Designing a minibinder for a Microbacterium TfoX-like protein

How can a small protein grip a surface where greasy side chains lie among charged ones? Covering the first is usually favorable, but covering the second means stripping away water at a cost. That was the problem posed by a mostly helical site on a TfoX-like protein from Microbacterium. Every structure here was computed, and every effect on binding was a model's judgment of the interface rather than a measurement.

The target sequence was: MPLSEAQGELTDRVRALLADEPDLEEKAMFGSRAFLLDEKIVVAVFRDASLLVRVHVEEAASLVLEPGASPAVMGPQRREMGPGWLLVDHDHLDDDTRLLFWLDAARDFRRGQG

The starting binder was: MGPLLRRALSRIRSPAVRRIFERAFRTGAPDREAMVEALKAMRQDAAGLPGPERRRAILAESDALNLASRAYEVERRQ

The binder met the target with its third and fourth helices. Each mutant was built on the working design, the best one up to that point, and compared with it.

The first mutant, R43->Q/L59->V, gave a large predicted loss and was dropped. Binder R43, on helix 3, had hydrogen-bonded to the backbone of target L17 and formed a salt bridge with target D20. Binder L59, on helix 4, had rested against target R98 and F101. Glutamine lacks the charge and valine the reach, so either could have mattered, but the model could not place this mutant reliably.

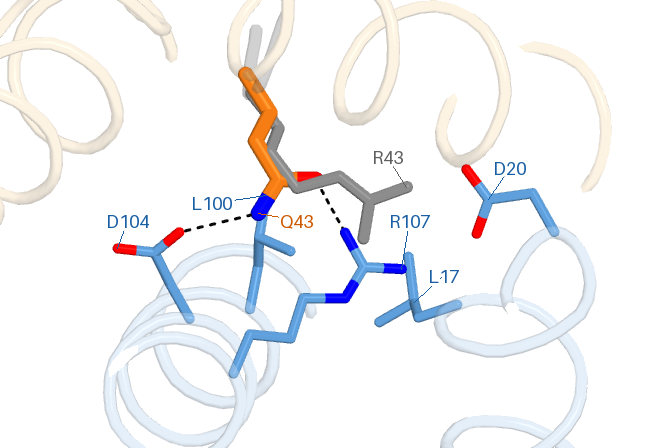
R43->Q is shown with the old side chain in gray, the new one in orange, and target L17, D20, L100, D104 and R107 in blue. These views use one predicted model apiece and draw its polar contacts as dashes; some don't hold up in repeat predictions, and the text doesn't count them.

L39->S/R43->Y was predicted to bind worse and was also set aside. Binder L39, on helix 3, had nestled among target L17, D96, T97 and L100. A small polar serine would probably fill that space poorly, but R43 changed too, and the new binding geometry was uncertain.

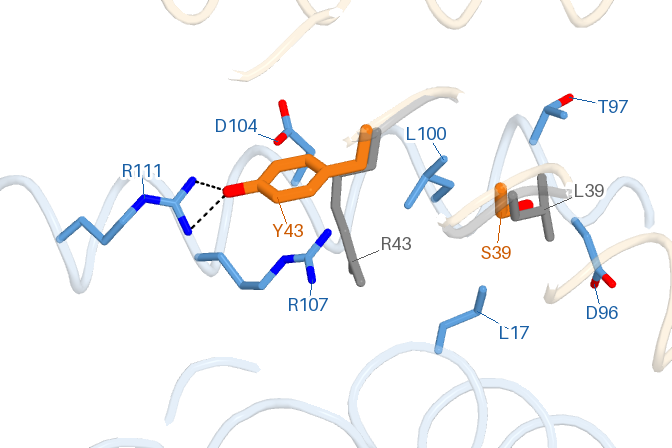
L39->S/R43->Y is shown with target residues including L17, D96, T97, L100 and R107.

L5->F/V74->R brought a predicted gain and became the working design. Neither position, on binder helices 1 and 4, touched the target consistently before or after. Elsewhere, binder K40 gained a hydrogen bond to the backbone of target A16, while binder M42 left target T97. The effect may have been indirect, and neither replacement could be credited alone.

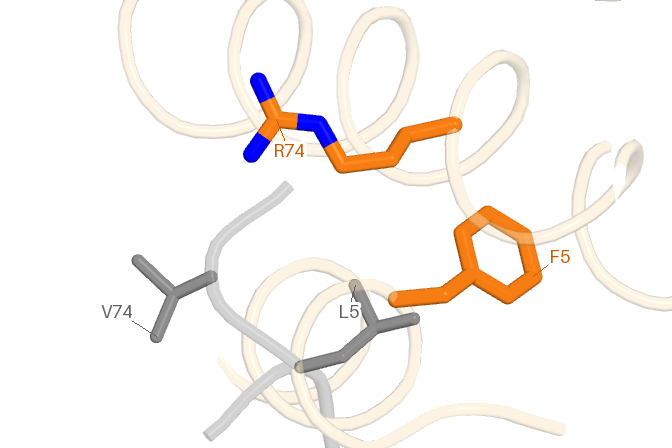
L5->F/V74->R is shown, with no target residue near enough to draw.

N66->K, on helix 4, was predicted to boost binding and was kept. The asparagine had only grazed D95, in a target loop. Lysine lay against that aspartate and formed a salt bridge with it, suggesting that a longer, positive side chain suited this spot. Binder K40 also gained contact with target L17.

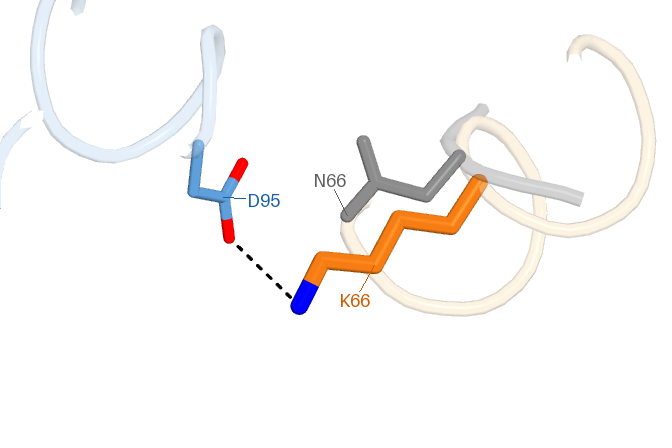
N66->K is shown beside target D95.

With L39->Y/K66->I, the design was much less likely to bind, by the model, and neither replacement was retained. Tyrosine kept the leucine's contacts with target L17, D96 and L100 but lost T97. Isoleucine still touched target D95 but could not pair with its charge. Binder M35 and K40 lost contacts as well. The bulky ring, the missing salt bridge or both may have been responsible.

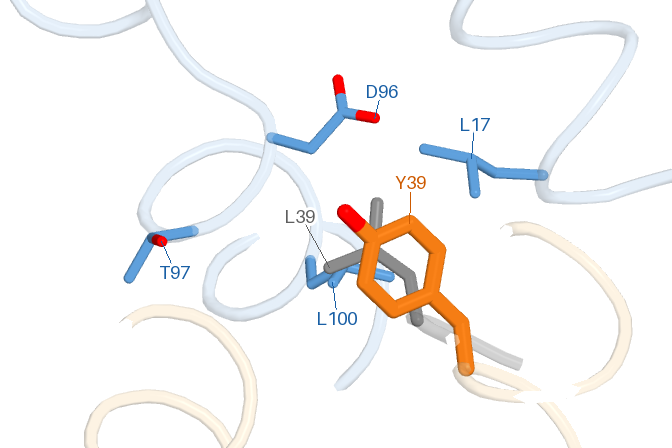
L39->Y is shown among target L17, D96, T97 and L100.

V36->L/L59->Y produced a large predicted loss and was discarded. On helix 3, the leucine at 36 reached target L17 as well as A16. Tyrosine at 59 stayed against target R98 and hydrogen-bonded to it, but gave up T97 and F101, and binder K40 again lost its contacts. Perhaps a hydrogen bond was poor compensation for uncovering a phenylalanine, though the replacements were not tested separately.

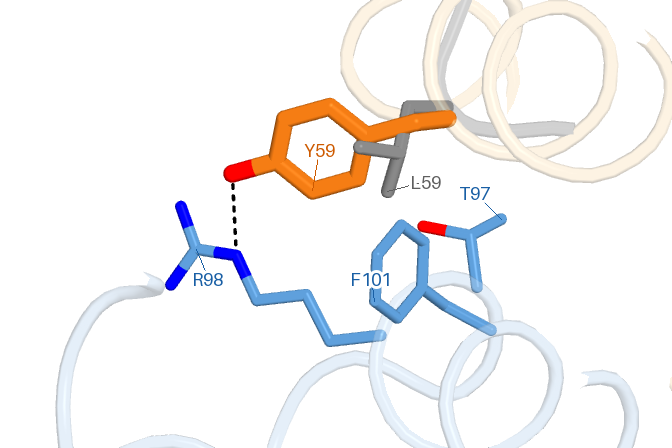
L59->Y is shown with target T97, R98 and F101.

R43->A was predicted to diminish binding, so the arginine stayed. Alanine only brushed target L100 and R107, losing the hydrogen bond to the L17 backbone and the salt bridge to D20. Binder L59 also slipped off target T97. The arginine had sat close to the like charge of target R107, but its reach and polar contacts apparently outweighed that repulsion.

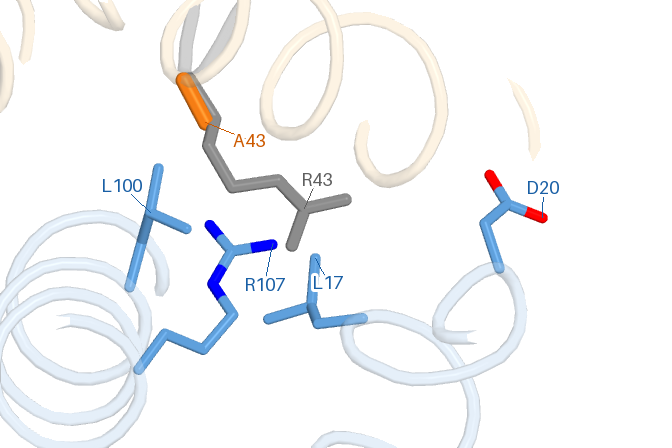
R43->A is shown with target L17, D20, L100 and R107.

K66->E was predicted to bind far worse and was rejected. The salt bridge with target D95 gave way to neighboring negative charges, and binder I58 lost contact with target D104. Taken with the asparagine and isoleucine results, this pointed to positive charge as the useful property at position 66.

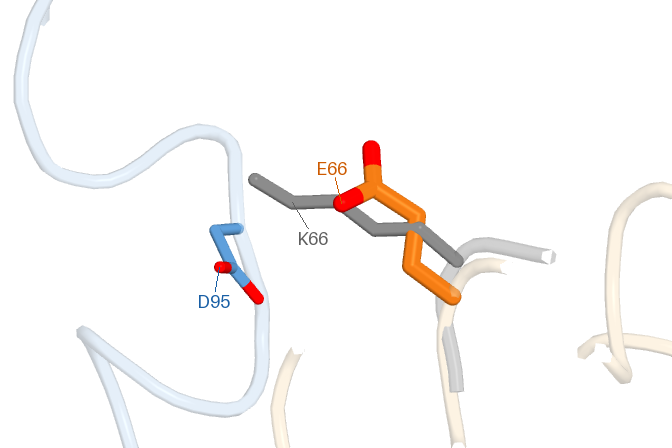
K66->E is shown beside target D95.

I58->M, on helix 4, gave a predicted loss and was not kept. Isoleucine had fitted against target T97, L100 and D104, whereas methionine missed T97. Helix 3 contacts shifted too: binder R43 gained a salt bridge with target D104 and binder V36 traded target A16 for D96, while binder M35 and L39 lost target D96 and L17, respectively. The branched isoleucine may have seated both helices better than flexible methionine could.

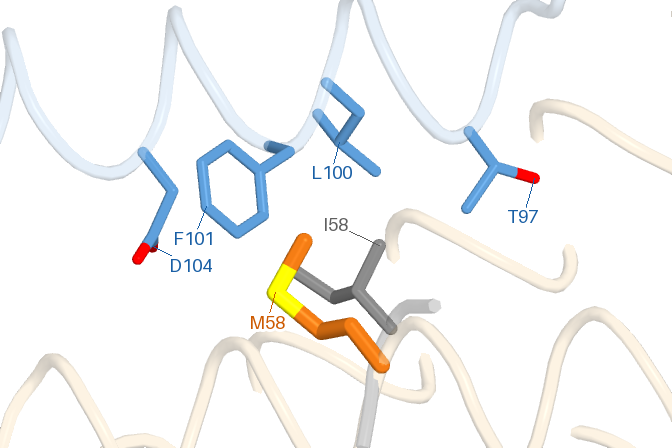
I58->M is shown with target T97, L100, F101 and D104.

A large predicted loss followed E61->M, also on helix 4, and the working design stood. Neither side chain had a lasting contact with the target. Yet binder L39 and R43 lost their contacts with target L17, and binder V36 moved from target A16 to L17. The contacts did not explain how position 61 caused this.

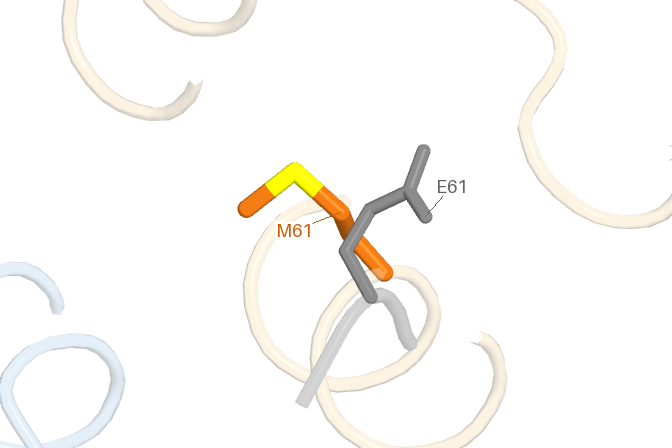
E61->M is shown, with no target residue close enough to include.

R55->E made binding far less likely, by the model, and was dropped. From helix 4, the arginine had formed salt bridges with target E59, D104 and D108 while lying against F101 and A105. The mutant had no dependable docked position. Glutamate would presumably be repelled by the same acidic cluster that had attracted arginine.

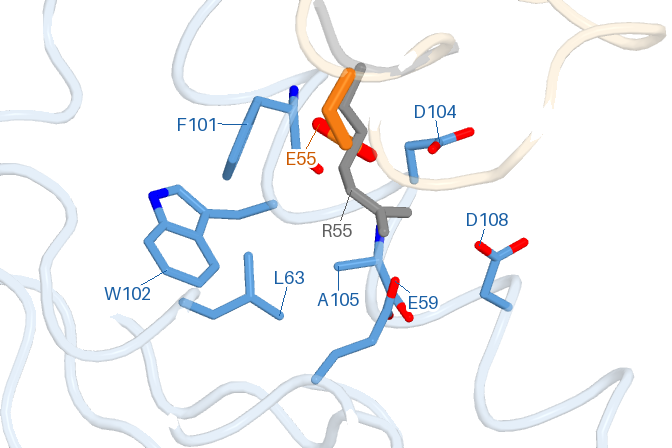
R55->E is laid onto the earlier design's pose, with target residues including E59, F101, D104, A105 and D108.

M35->R/E75->A was predicted to bind better, and both replacements entered the working design. On helix 3, methionine had simply leaned on target D96, whereas arginine formed a salt bridge with it. Position 75, on helix 4, had no regular target contact in either form. Binder R43 gained contact with target L100, binder K40 lost its contacts, and binder K66 stopped packing against target D95 but kept its salt bridge. The new charge pair was a plausible cause, although no mutant isolated it.

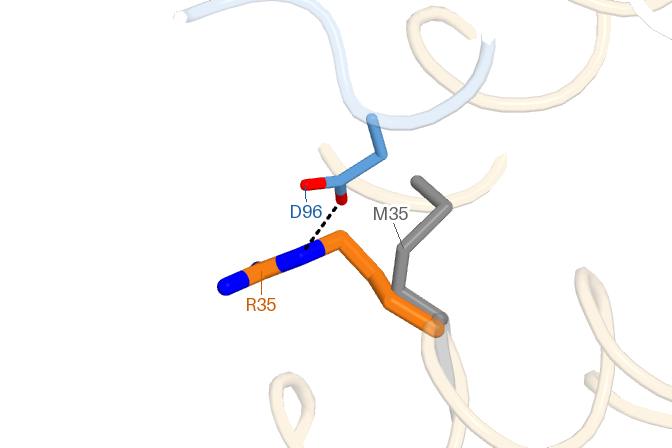
M35->R is shown beside target D96.

I58->M, tried on this new background, was again predicted to diminish binding and was left out. Methionine once more held target L100 and D104 but missed T97. Binder S62 gained a hydrogen bond to that threonine, which apparently did not make up for the lost packing.

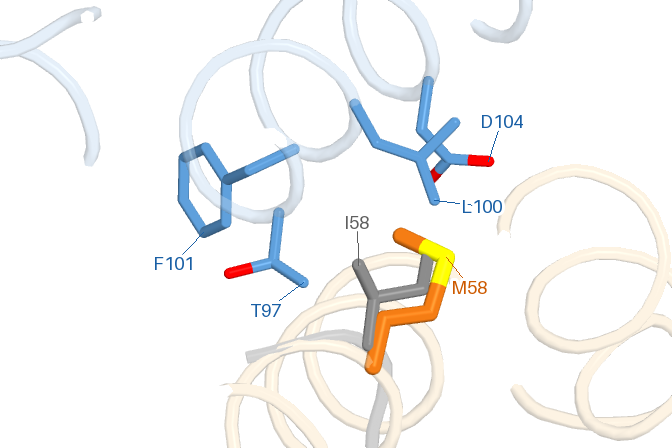
I58->M is shown among target T97, L100, F101 and D104.

A16->P, in the binder's own helix 2, led to a large predicted loss and was discarded. Neither residue engaged the target steadily, so the contacts offered no explanation. Proline lacks the backbone hydrogen used in helical hydrogen bonds and may have disturbed the binder's fold.

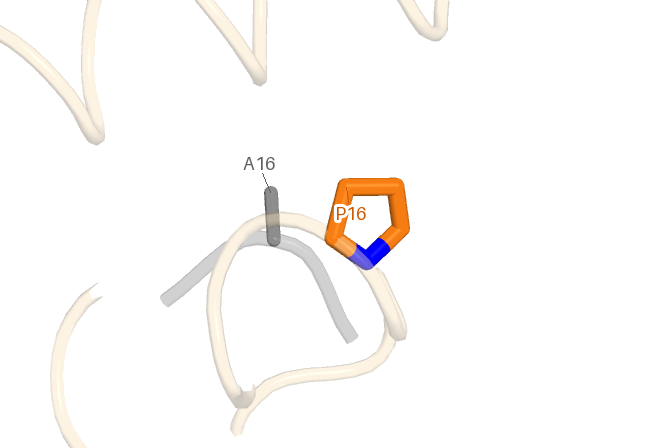
Binder A16->P is shown, with no target residue near enough to draw.

The combination I58->M/E61->M was predicted to bind much worse and was not adopted. Position 58 lost target T97 again, and the faint touch that binder E61 now made with T97 disappeared. Binder R32 took over from R35 in pairing with target D96, but came near the positive target R13. Binder V36 and L39 lost target A16 and L17, respectively. Each replacement had been unfavorable alone, and combining them rescued neither.

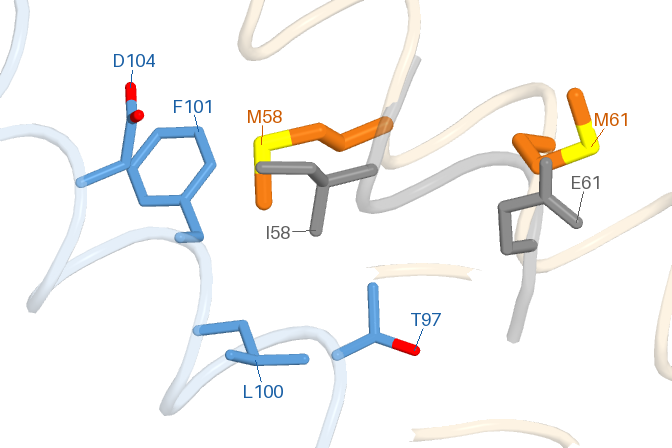
I58->M/E61->M is shown with target T97, L100, F101 and D104.

A29->P/I58->M gave a large predicted loss and was set aside. Position 29, in a binder loop, made no persistent target contact either way. Methionine again missed target T97, binder R32 replaced R35 at target D96, and binder V36 and L39 lost the same contacts as in the previous mutant. The loss exceeded that from I58->M alone, suggesting that proline added a cost, perhaps by constraining the loop before helix 3.

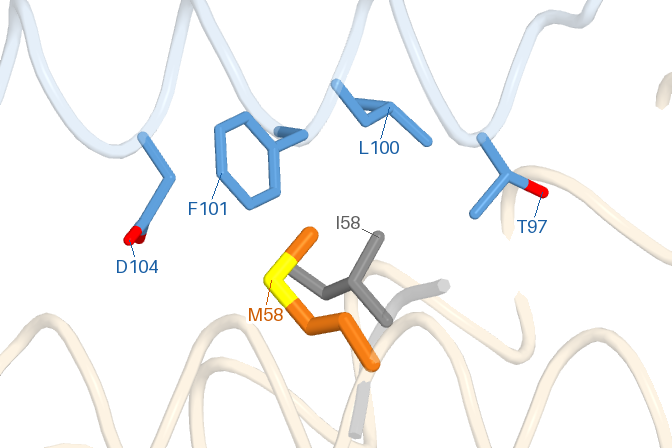
I58->M is shown near target T97, L100, F101 and D104.

E61->Y/S62->Y was far less likely to bind, by the model, leaving the working design unchanged. Binder S62, on helix 4, had hydrogen-bonded to target D95 and sat against target T97, which binder E61 just skimmed. Adjacent aromatic rings may have been too bulky there, but the model found no trustworthy arrangement to confirm this.

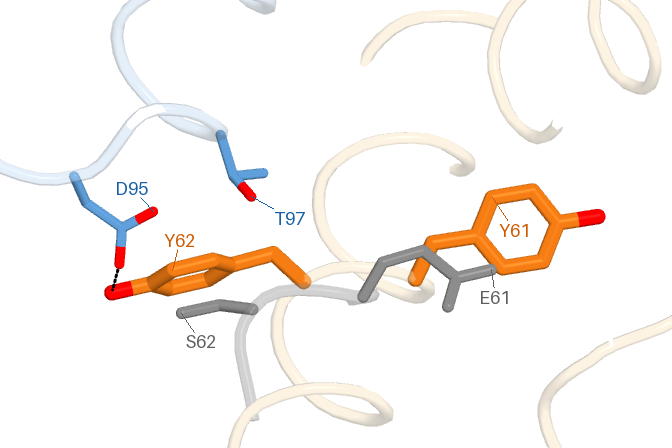
E61->Y/S62->Y is shown with target D95 and T97.

The best design overall carried L5->F/M35->R/N66->K/V74->R/E75->A. It was predicted to bind far better than the starting binder, and its interface was modelled with confidence.

Its sequence was: MGPLFRRALSRIRSPAVRRIFERAFRTGAPDREARVEALKAMRQDAAGLPGPERRRAILAESDALKLASRAYERARRQ

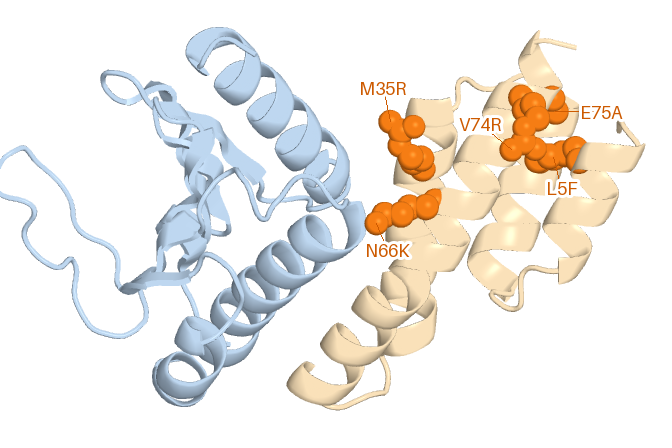
The whole final complex is shown with the target in pale blue, the binder in pale orange, and side chains that differ from the start as orange spheres.

The predictions favored a nonpolar center surrounded by positive charges. In the center, binder L39, I58 and L59 covered target L17, T97, L100 and F101, with binder V36 alongside on target A16. Isoleucine was preferred to methionine at 58, while the case for the leucines and valine rested on contacts and paired replacements. Around them, the model favored R55 facing target E59, D104 and D108, K66 facing target D95, and R43 reaching the backbone of target L17. Binder R35 paired with target D96 and binder R54 with target D104 and D108, while the small S62 bonded to target D95, though none of these was tested alone.

The predictions argued against negative charge at binder positions 55 and 66, trimming R43, and methionine in place of E61, even though that glutamate hardly met the target. They also disfavored proline in helix 2 and, less certainly, proline at 29 or tyrosines in the closely fitted center.